# A nanobody interface with bacterial 2-iminobutanoate/2-iminopropanoate deaminase

Target deaminase: MSRPPAPYSSARRAGELLFVSGQLGYLPDGRLAEGLAAQARQALANLEEVLAAHGLSRDDVVKCQVFLSSIEDWSDFNAVYKEHFNRPYPARSALGVRLHPGVLVEIEAVALCRTP

Starting nanobody: QVQLVESGGGLVQAGGSLRLSCAASGRTSGILAVGWFRQAPGKEREFVAAITRITGRTYYADSVKGRFTISRDNAKNTVYLQMNSLKPEDTAVYYCAAKTTGQGIMREGDDDVYWGQGTQVTVSS

In silico complex, binder last:
Amino acid sequence: MSRPPAPYSSARRAGELLFVSGQLGYLPDGRLAEGLAAQARQALANLEEVLAAHGLSRDDVVKCQVFLSSIEDWSDFNAVYKEHFNRPYPARSALGVRLHPGVLVEIEAVALCRTP
Amino acid sequence: QVQLVESGGGLVQAGGSLRLSCAASGRTSGILAVGWFRQAPGKEREFVAAITRITGRTYYADSVKGRFTISRDNAKNTVYLQMNSLKPEDTAVYYCAAKTTGQGIMREGDDDVYWGQGTQVTVSS
């Protein structure tokens, strides 16, 4: 028997905004990327894939919420984040919180939808 | 619902090549990534390769890097696995999988992952 689907969407459109669920640093084989920088890069790549499925890119992101398993990773995360986004940067909150075991970062986003 | 149909399996001599195809139908616009897994008799299913649908990022297991190439034709909703320099240890049933939601994980039974029925690849020495 197949498992029931996860109780969340990868993204939901509301008016002109696309709300993208939190992305984690999992590789397609089910393993987490090793270390904060690799997980951040993978989470941002996963975010980009969801955005692209809706005709959007990183340049359409207006808000990010970043969850770090340790707030001490702030500077290492920022280095990756700054490489990913172009100016002007999204509005952002970044928080230290408990995440699933092994997960070092989770990134959710809100993007502005382009007119068809 | 997404349906996946694999094709291109068969018998080939060591050193030979095969190209597998995975054709997707149904609600394909939600697919985020397509991957190949394989299962040899008496072994667990293992990851082979994956490609993301829109951005085209590719991922390979270490055992196949340099020999296998994954590619996509989004107009046909089809993903290909070009398998070169085949070895007897590549003998397995090859399964196509599609990930439609979740946080980037492709596992059996998880996160809206859809599976094909598999195609046999046999590499003779």
């Amino acid at each position: 028997m197949s498992r029931p689907p996860a109780p969340y969407s990868s993204a939901r459109r509301a008016g002109e905004l696309l709300f993208v669920s939190g992305q984690l640093g999992y590789l397609p084989d089910g393993r987490l990327a090793e270390g904060l920088a690799a997980q951040a890069r993978q989470a941002l790549a996963n975010l980009e894939e969801v955005l692209a499925a809706h005709g959007l890119s990183r340049d359409d992101v207006v808000k990010c919420q970043v969850f770090l398993s340790s707030i001490e990773d702030w500077s290492d995360f920022n280095a990756v984040y700054k490489e990913h986004f172009n100016r002007p940067y999204p509005a952002r909150s970044a928080l230290g919180v408990r995440l699933h075991p092994g997960v070092l970062v989770e990134i959710e986003a809100v993007a502005l939808c382009r007119t068809p | 619902q997404v349906q996946l149909v694999e094709s291109g399996g068969g018998l080939v001599q060591a050193g030979g090549s095969l190209r597998l195809s995975c054709a997707a139908s149904g609600r394909t616009s939600g697919i985020l990534a397509v991957g190949w897994f394989r299962q040899a008799p008496g072994k667990e299913r293992e990851f082979v390769a994956a490609i993301t649908r829109i951005t085209g990022r590719t991922y390979y297991a270490d055992s196949v890097k340099g020999r296998f190439t994954i590619s996509r034709d989004n107009a046909k909703n089809t993903v290909y696995l070009q398998m070169n320099s085949l070895k007897p240890e590549d003998t397995a049933v090859y399964y196509c999988a599609a990930k439609t939601t979740g946080q980037g994980i492709m596992r059996e039974g998880d996160d809206d992952v859809y599976w094909g029925q598999g195609t046999q690849v046999t590499v003779s020495s």

The site on the target has three parts: an N-terminal stretch from S2 to S10, a loop from G22 to G30, and a helix face from Q42 to A53. Residues are numbered sequentially along each chain, without an antibody numbering scheme.

All structures and binding outcomes here come from computational prediction, not from measurement. Each round edits the best design so far, called the parent, and is compared with it.

## CDR2 and CDR1

Round 1. Binder Y59, in CDR2, rests against target P28 and hydrogen-bonds to Q42. What does Y59Q do?

Result: Predicted affinity falls, and the parent stays. The glutamine bonds to target D29 instead, the pose shifts, and CDR2 loses some packing along the helix. A flexible amide is probably a poor substitute for an aromatic ring against proline.

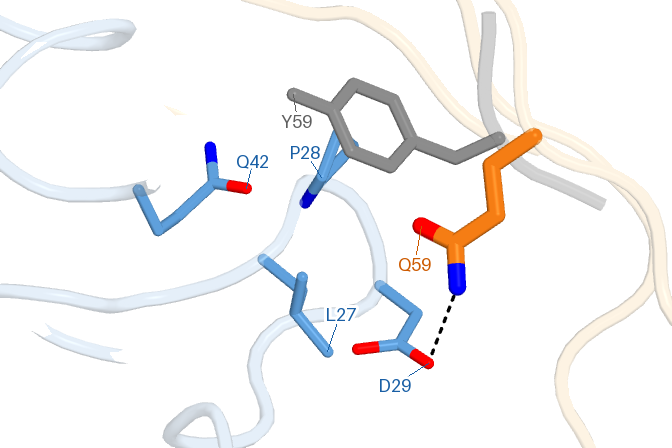
Y59Q beside target L27, P28, D29 and Q42, with the old side chain gray, the new one orange and target residues blue. In every panel, a dashed line is a polar contact in that particular model; a bond that most other predictions lack is treated as absent in the text.

Round 2. While binder Y59 meets target P28 and Q42, CDR3's D110 grazes target R3, and its D112 grazes target P5 and A6. How does Y59R/D110S/D112Y fare?

Result: Predicted affinity falls sharply, and the edits are dropped. The variant cannot be placed reliably on the target, so contacts offer no explanation and no single edit can be blamed.

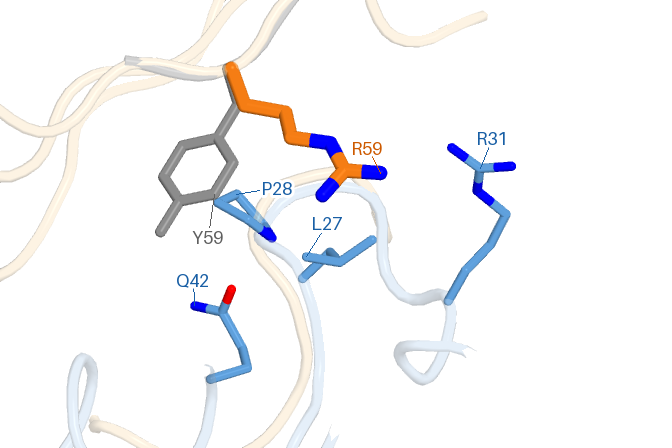
Y59R laid onto the parent's pose, with target L27, P28, R31 and Q42.

Round 3. Binder A33, in CDR1, has no consistent contact with the target. What happens with A33I?

Result: Predicted affinity rises, and A33I joins the parent. The isoleucine reaches target P28, and its larger hydrocarbon side chain likely covers proline surface that alanine cannot. The gain comes even though binder R53 and I54 lose backbone hydrogen bonds to target E49.

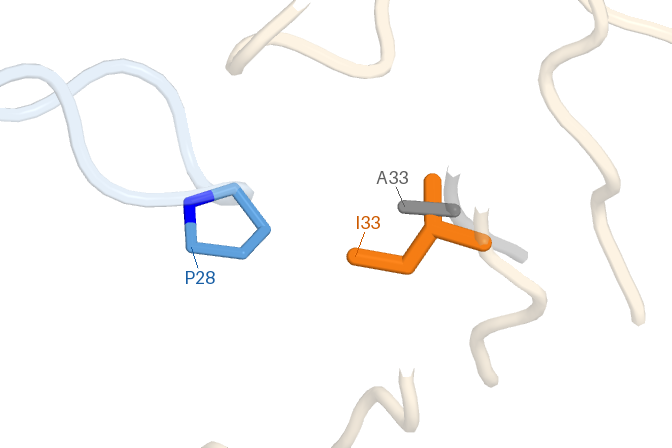
A33I with target P28.

Round 4. Binder T55 hydrogen-bonds to target E49, binder R57 leans on target A45, and CDR3's G109 pairs backbone to backbone with target R3. What follows from T55L/R57P/G109A?

Result: There is a large fall in predicted affinity, so the parent stands. Binder L55 lies against target E48, E49 and A52, but can bond to E49 only through its backbone. Binder P57 and A109 make no lasting contact, and the pose shifts. The missing threonine hydroxyl or tighter backbone restrictions could be responsible, but the effects cannot be separated.

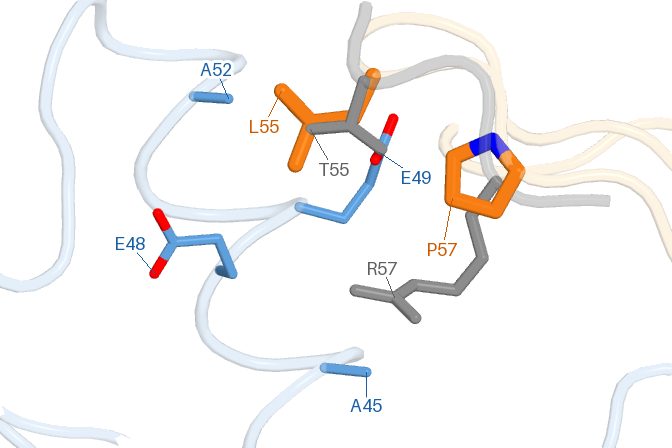
T55L/R57P with target A45, E48, E49 and A52.

## CDR3 and the target helix

Round 5. Binder Q103, in CDR3, lies against target Q23. What is the effect of Q103S?

Result: Predicted affinity holds about level, and Q103 stays. The serine hydrogen-bonds to target Q23 and touches N46, which may make up for the packing of the longer side chain.

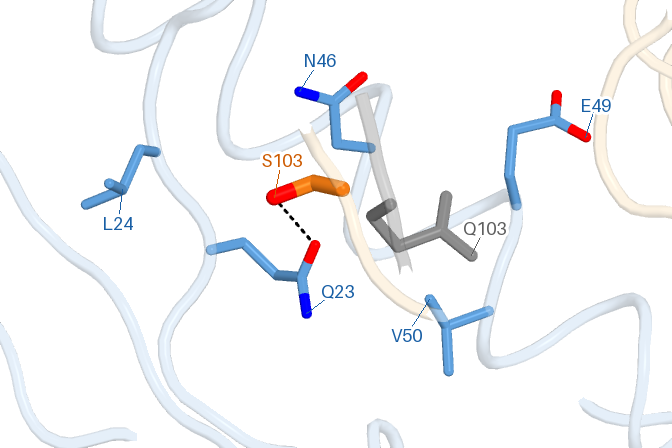
Q103S with target Q23, L24, N46, E49 and V50.

Round 6. What if Q103I replaces the same glutamine, still against target Q23, with a nonpolar side chain?

Result: Again predicted affinity hardly moves, and the edit is not kept. The isoleucine meets target N46 and E49, and CDR2 regains backbone bonds to E49. However, the Q23 contact goes, as does binder M106's backbone bond to target P28. The gains and losses plausibly cancel.

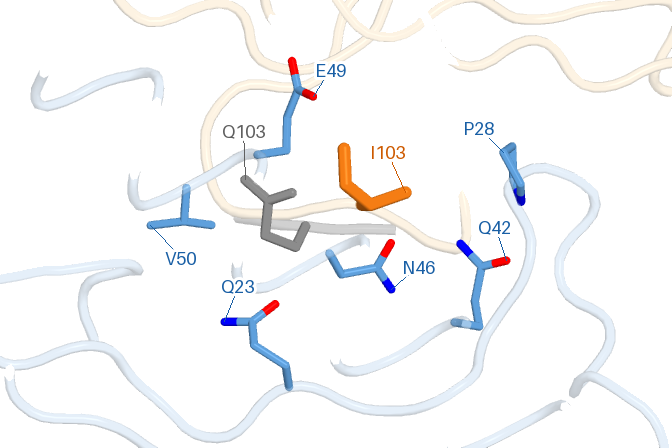
Q103I with target Q23, P28, Q42, N46, E49 and V50.

Round 7. In CDR2, I54 touches target A52 and A53. In CDR3, I105 touches target Y26 and G30, while M106 shares a backbone hydrogen bond with target P28. How does I54A/I105P/M106W compare?

Result: Predicted affinity rises, and all three edits carry forward. Binder A54 still touches both target alanines and, along with binder R53 and T55, gains a backbone bond to target E49. Binder P105 keeps the contact with target Y26, and W106 hydrogen-bonds to the target backbone at P28. A smaller residue at 54 may let CDR2 settle around E49, though the credit belongs to the set.

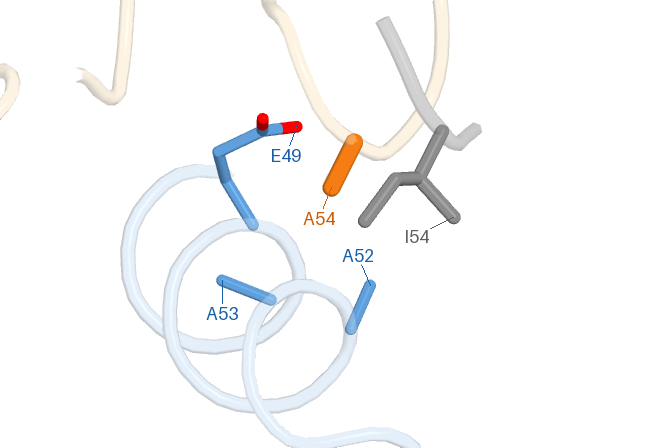
I54A with target E49, A52 and A53.

Round 8. Binder G102, in CDR3, makes no stable contact with the target. What does G102L bring?

Result: Predicted affinity rises, making this the new parent. The leucine lies against target N46 and E49. Farther along CDR3, G109 regains its backbone bond to target R3 and D110 forms a salt bridge with that arginine, while some packing on target V50 and Y26 is lost.

Leucine probably fills a gap beside the helix, where even polar side chains offer carbon atoms to pack against. Q103I reaches the same pair without benefit, perhaps because it gives up the glutamine to do so.

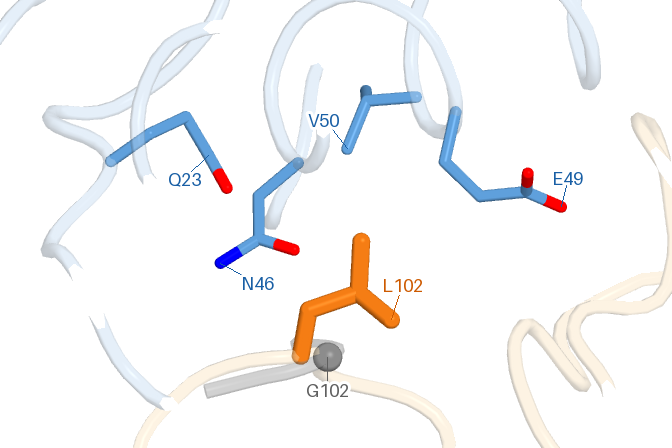
G102L with target Q23, N46, E49 and V50.

## The target's N-terminus and P28 loop

Round 9. Binder R107, in CDR3, only brushes target R3. What comes of R107K?

Result: Predicted affinity is essentially unchanged, and R107 remains. The lysine sits near target R3, positive beside positive. The swap preserves charge, which likely explains why it matters so little.

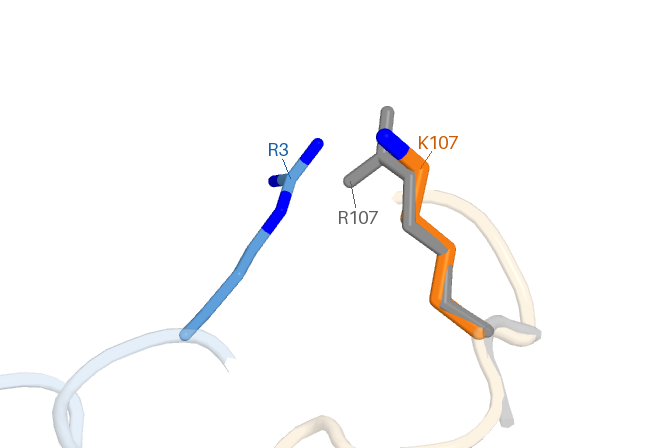
R107K with target R3.

Round 10. In the current parent, binder Y59 rests on target P28 and D29. What happens when Y59F removes its hydroxyl?

Result: Predicted affinity stays about the same, and the parent keeps tyrosine. Phenylalanine makes the same contacts. Taken with Y59Q, this suggests that the ring matters more than the hydroxyl.

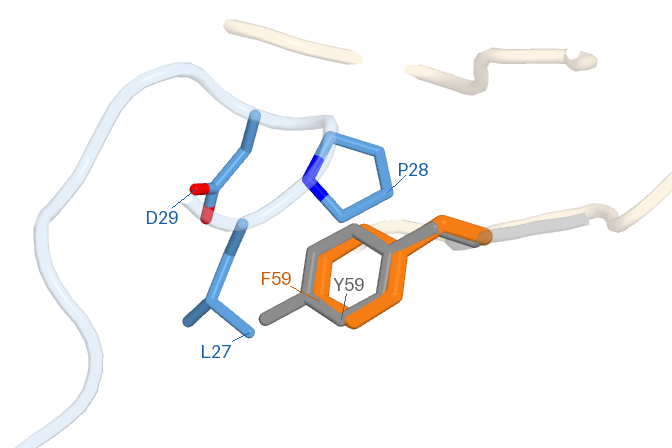
Y59F with target L27, P28 and D29.

Round 11. Binder D111, in CDR3, hydrogen-bonds to target S2 and lies along R3, P4 and P5. How does D111E fare?

Result: No clear change in predicted affinity appears, so D111 stays. Glutamate keeps those contacts, adding packing on target S2 and a backbone bond to R3. Either acid seems to suit this spot, and extra contacts need not bring a gain.

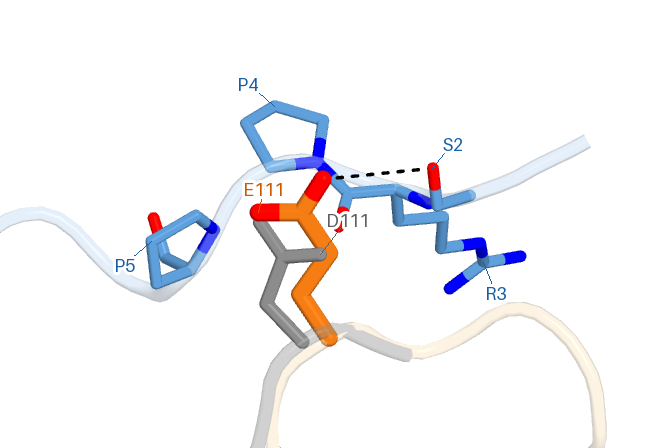
D111E with target S2, R3, P4 and P5.

Round 12. Binder Y59 covers target P28 and D29, binder Q103 now touches and hydrogen-bonds to target Q23 and L24, and binder P105 skims target G30. What does Y59N/Q103I/P105L do?

Result: Predicted affinity falls, and the set is discarded. Binder N59 retains only target P28, I103 exchanges its hydrogen bonds for contact with target Y26, and L105 meets target G30. Losing the ring at 59 is a plausible cause. Q103I may also cost more than in round 6, since the glutamine makes more bonds in this parent.

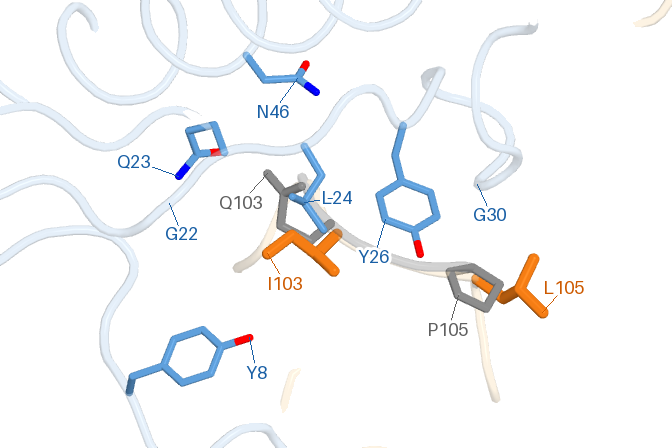
Q103I/P105L with target Y8, G22, Q23, L24, Y26, G30 and N46.

## Along the helix face

Round 13. Binder R57, in CDR2, now makes only glancing contact with target Q42, A45 and N46. What is the effect of R57S?

Result: Predicted affinity is roughly steady, and the parent is retained. Serine has no persistent contact with the target, so the arginine appears to contribute little in this pose.

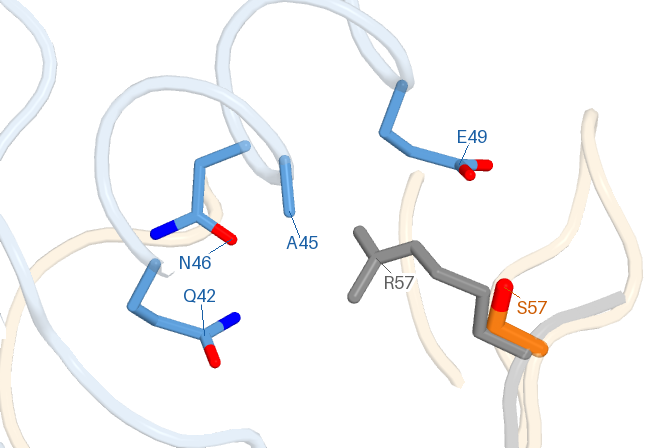
R57S with target Q42, A45, N46 and E49.

Round 14. Binder R57 skirts the helix, L102 presses on target N46 and E49, and binder G109 bonds to the backbone of target R3. What about R57S/L102G/G109D?

Result: This combination brings a fall in predicted affinity and is set aside. Binder S57 is out of steady contact, and G102 merely grazes target Y8. Binder D109 keeps the backbone bond and touches target S2, but the salt bridge from binder D110 to target R3 disappears. Given rounds 8 and 13, removing the leucine is the likeliest cause, though G109D may contribute.

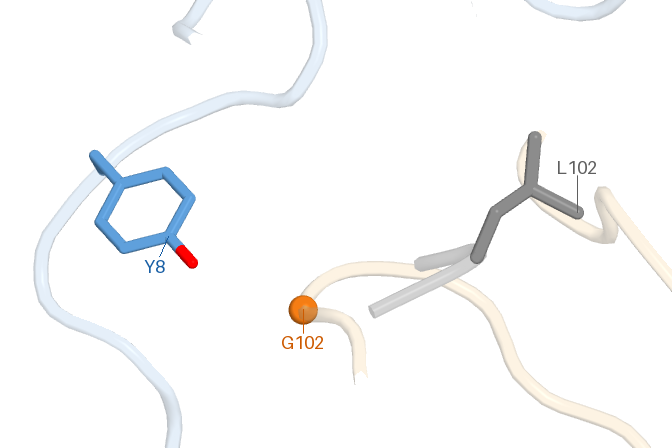
L102G with target Y8, the parent laid onto the variant's pose.

Round 15. In CDR2, R53 bonds through its backbone to target E49 and R57 skirts the helix, while CDR3's L102 sits on target N46 and E49. How does R53W/R57S/L102P compare?

Result: Predicted affinity falls steeply, and the parent stays. Binder W53 keeps the backbone bond, S57 makes no regular contact, and P102 touches target N46 and V50 rather than E49. Binder I33 loses target P28, and binder G109 loses its bond to target R3. Proline may distort CDR3, but the bulky tryptophan cannot be ruled out.

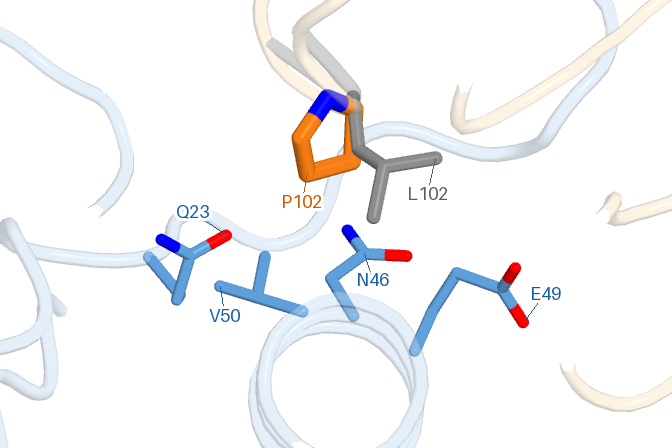
L102P with target Q23, N46, E49 and V50.

## The whole interface

The best design in the series is the round 8 variant, carrying A33I/I54A/G102L/I105P/M106W. Its predicted affinity is far above that of the start, and its interface is modelled with confidence.

Final nanobody: QVQLVESGGGLVQAGGSLRLSCAASGRTSGILIVGWFRQAPGKEREFVAAITRATGRTYYADSVKGRFTISRDNAKNTVYLQMNSLKPEDTAVYYCAAKTTLQGPWREGDDDVYWGQGTQVTVSS

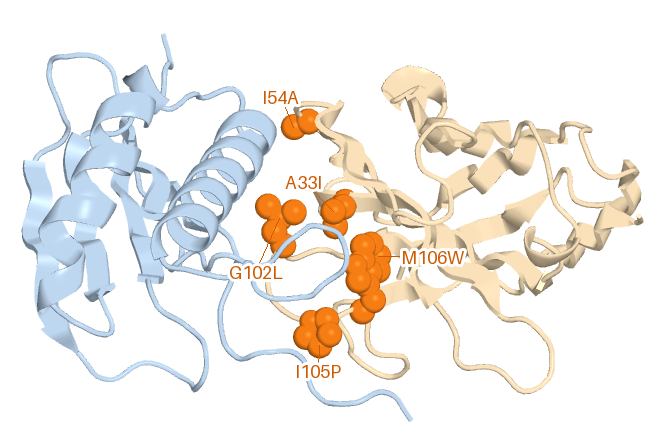
The final complex, with the target pale blue, the binder pale orange and side chains that differ from the start as orange spheres.

What does this target want from a binder? At target P28, the predictions favor nonpolar cover from isoleucine at binder position 33 and an aromatic ring at 59, either tyrosine or phenylalanine. Binder Q103 and W106 add hydrogen bonds to the same loop, although position 103 tolerates serine or isoleucine in an earlier parent.

On the helix, the favored design surrounds target E49 with hydrogen bonds from the side chains of binder T52 and T55 and the backbone of positions 53 to 55, with leucine at 102 packed alongside. Alanine at 54, proline at 105 and tryptophan at 106 are supported only as a group. At the target's N-terminus, binder G109 supplies a backbone bond, D110 a salt bridge to target R3, and either acid at 111 a hydrogen bond to target S2.

The predictions argue against a nonaromatic polar residue at 59, and against the combinations that remove L102, replace T55 with leucine, or put proline at 57 or 102. They are largely indifferent to serine at 57 or lysine at 107, both at the edge of the interface.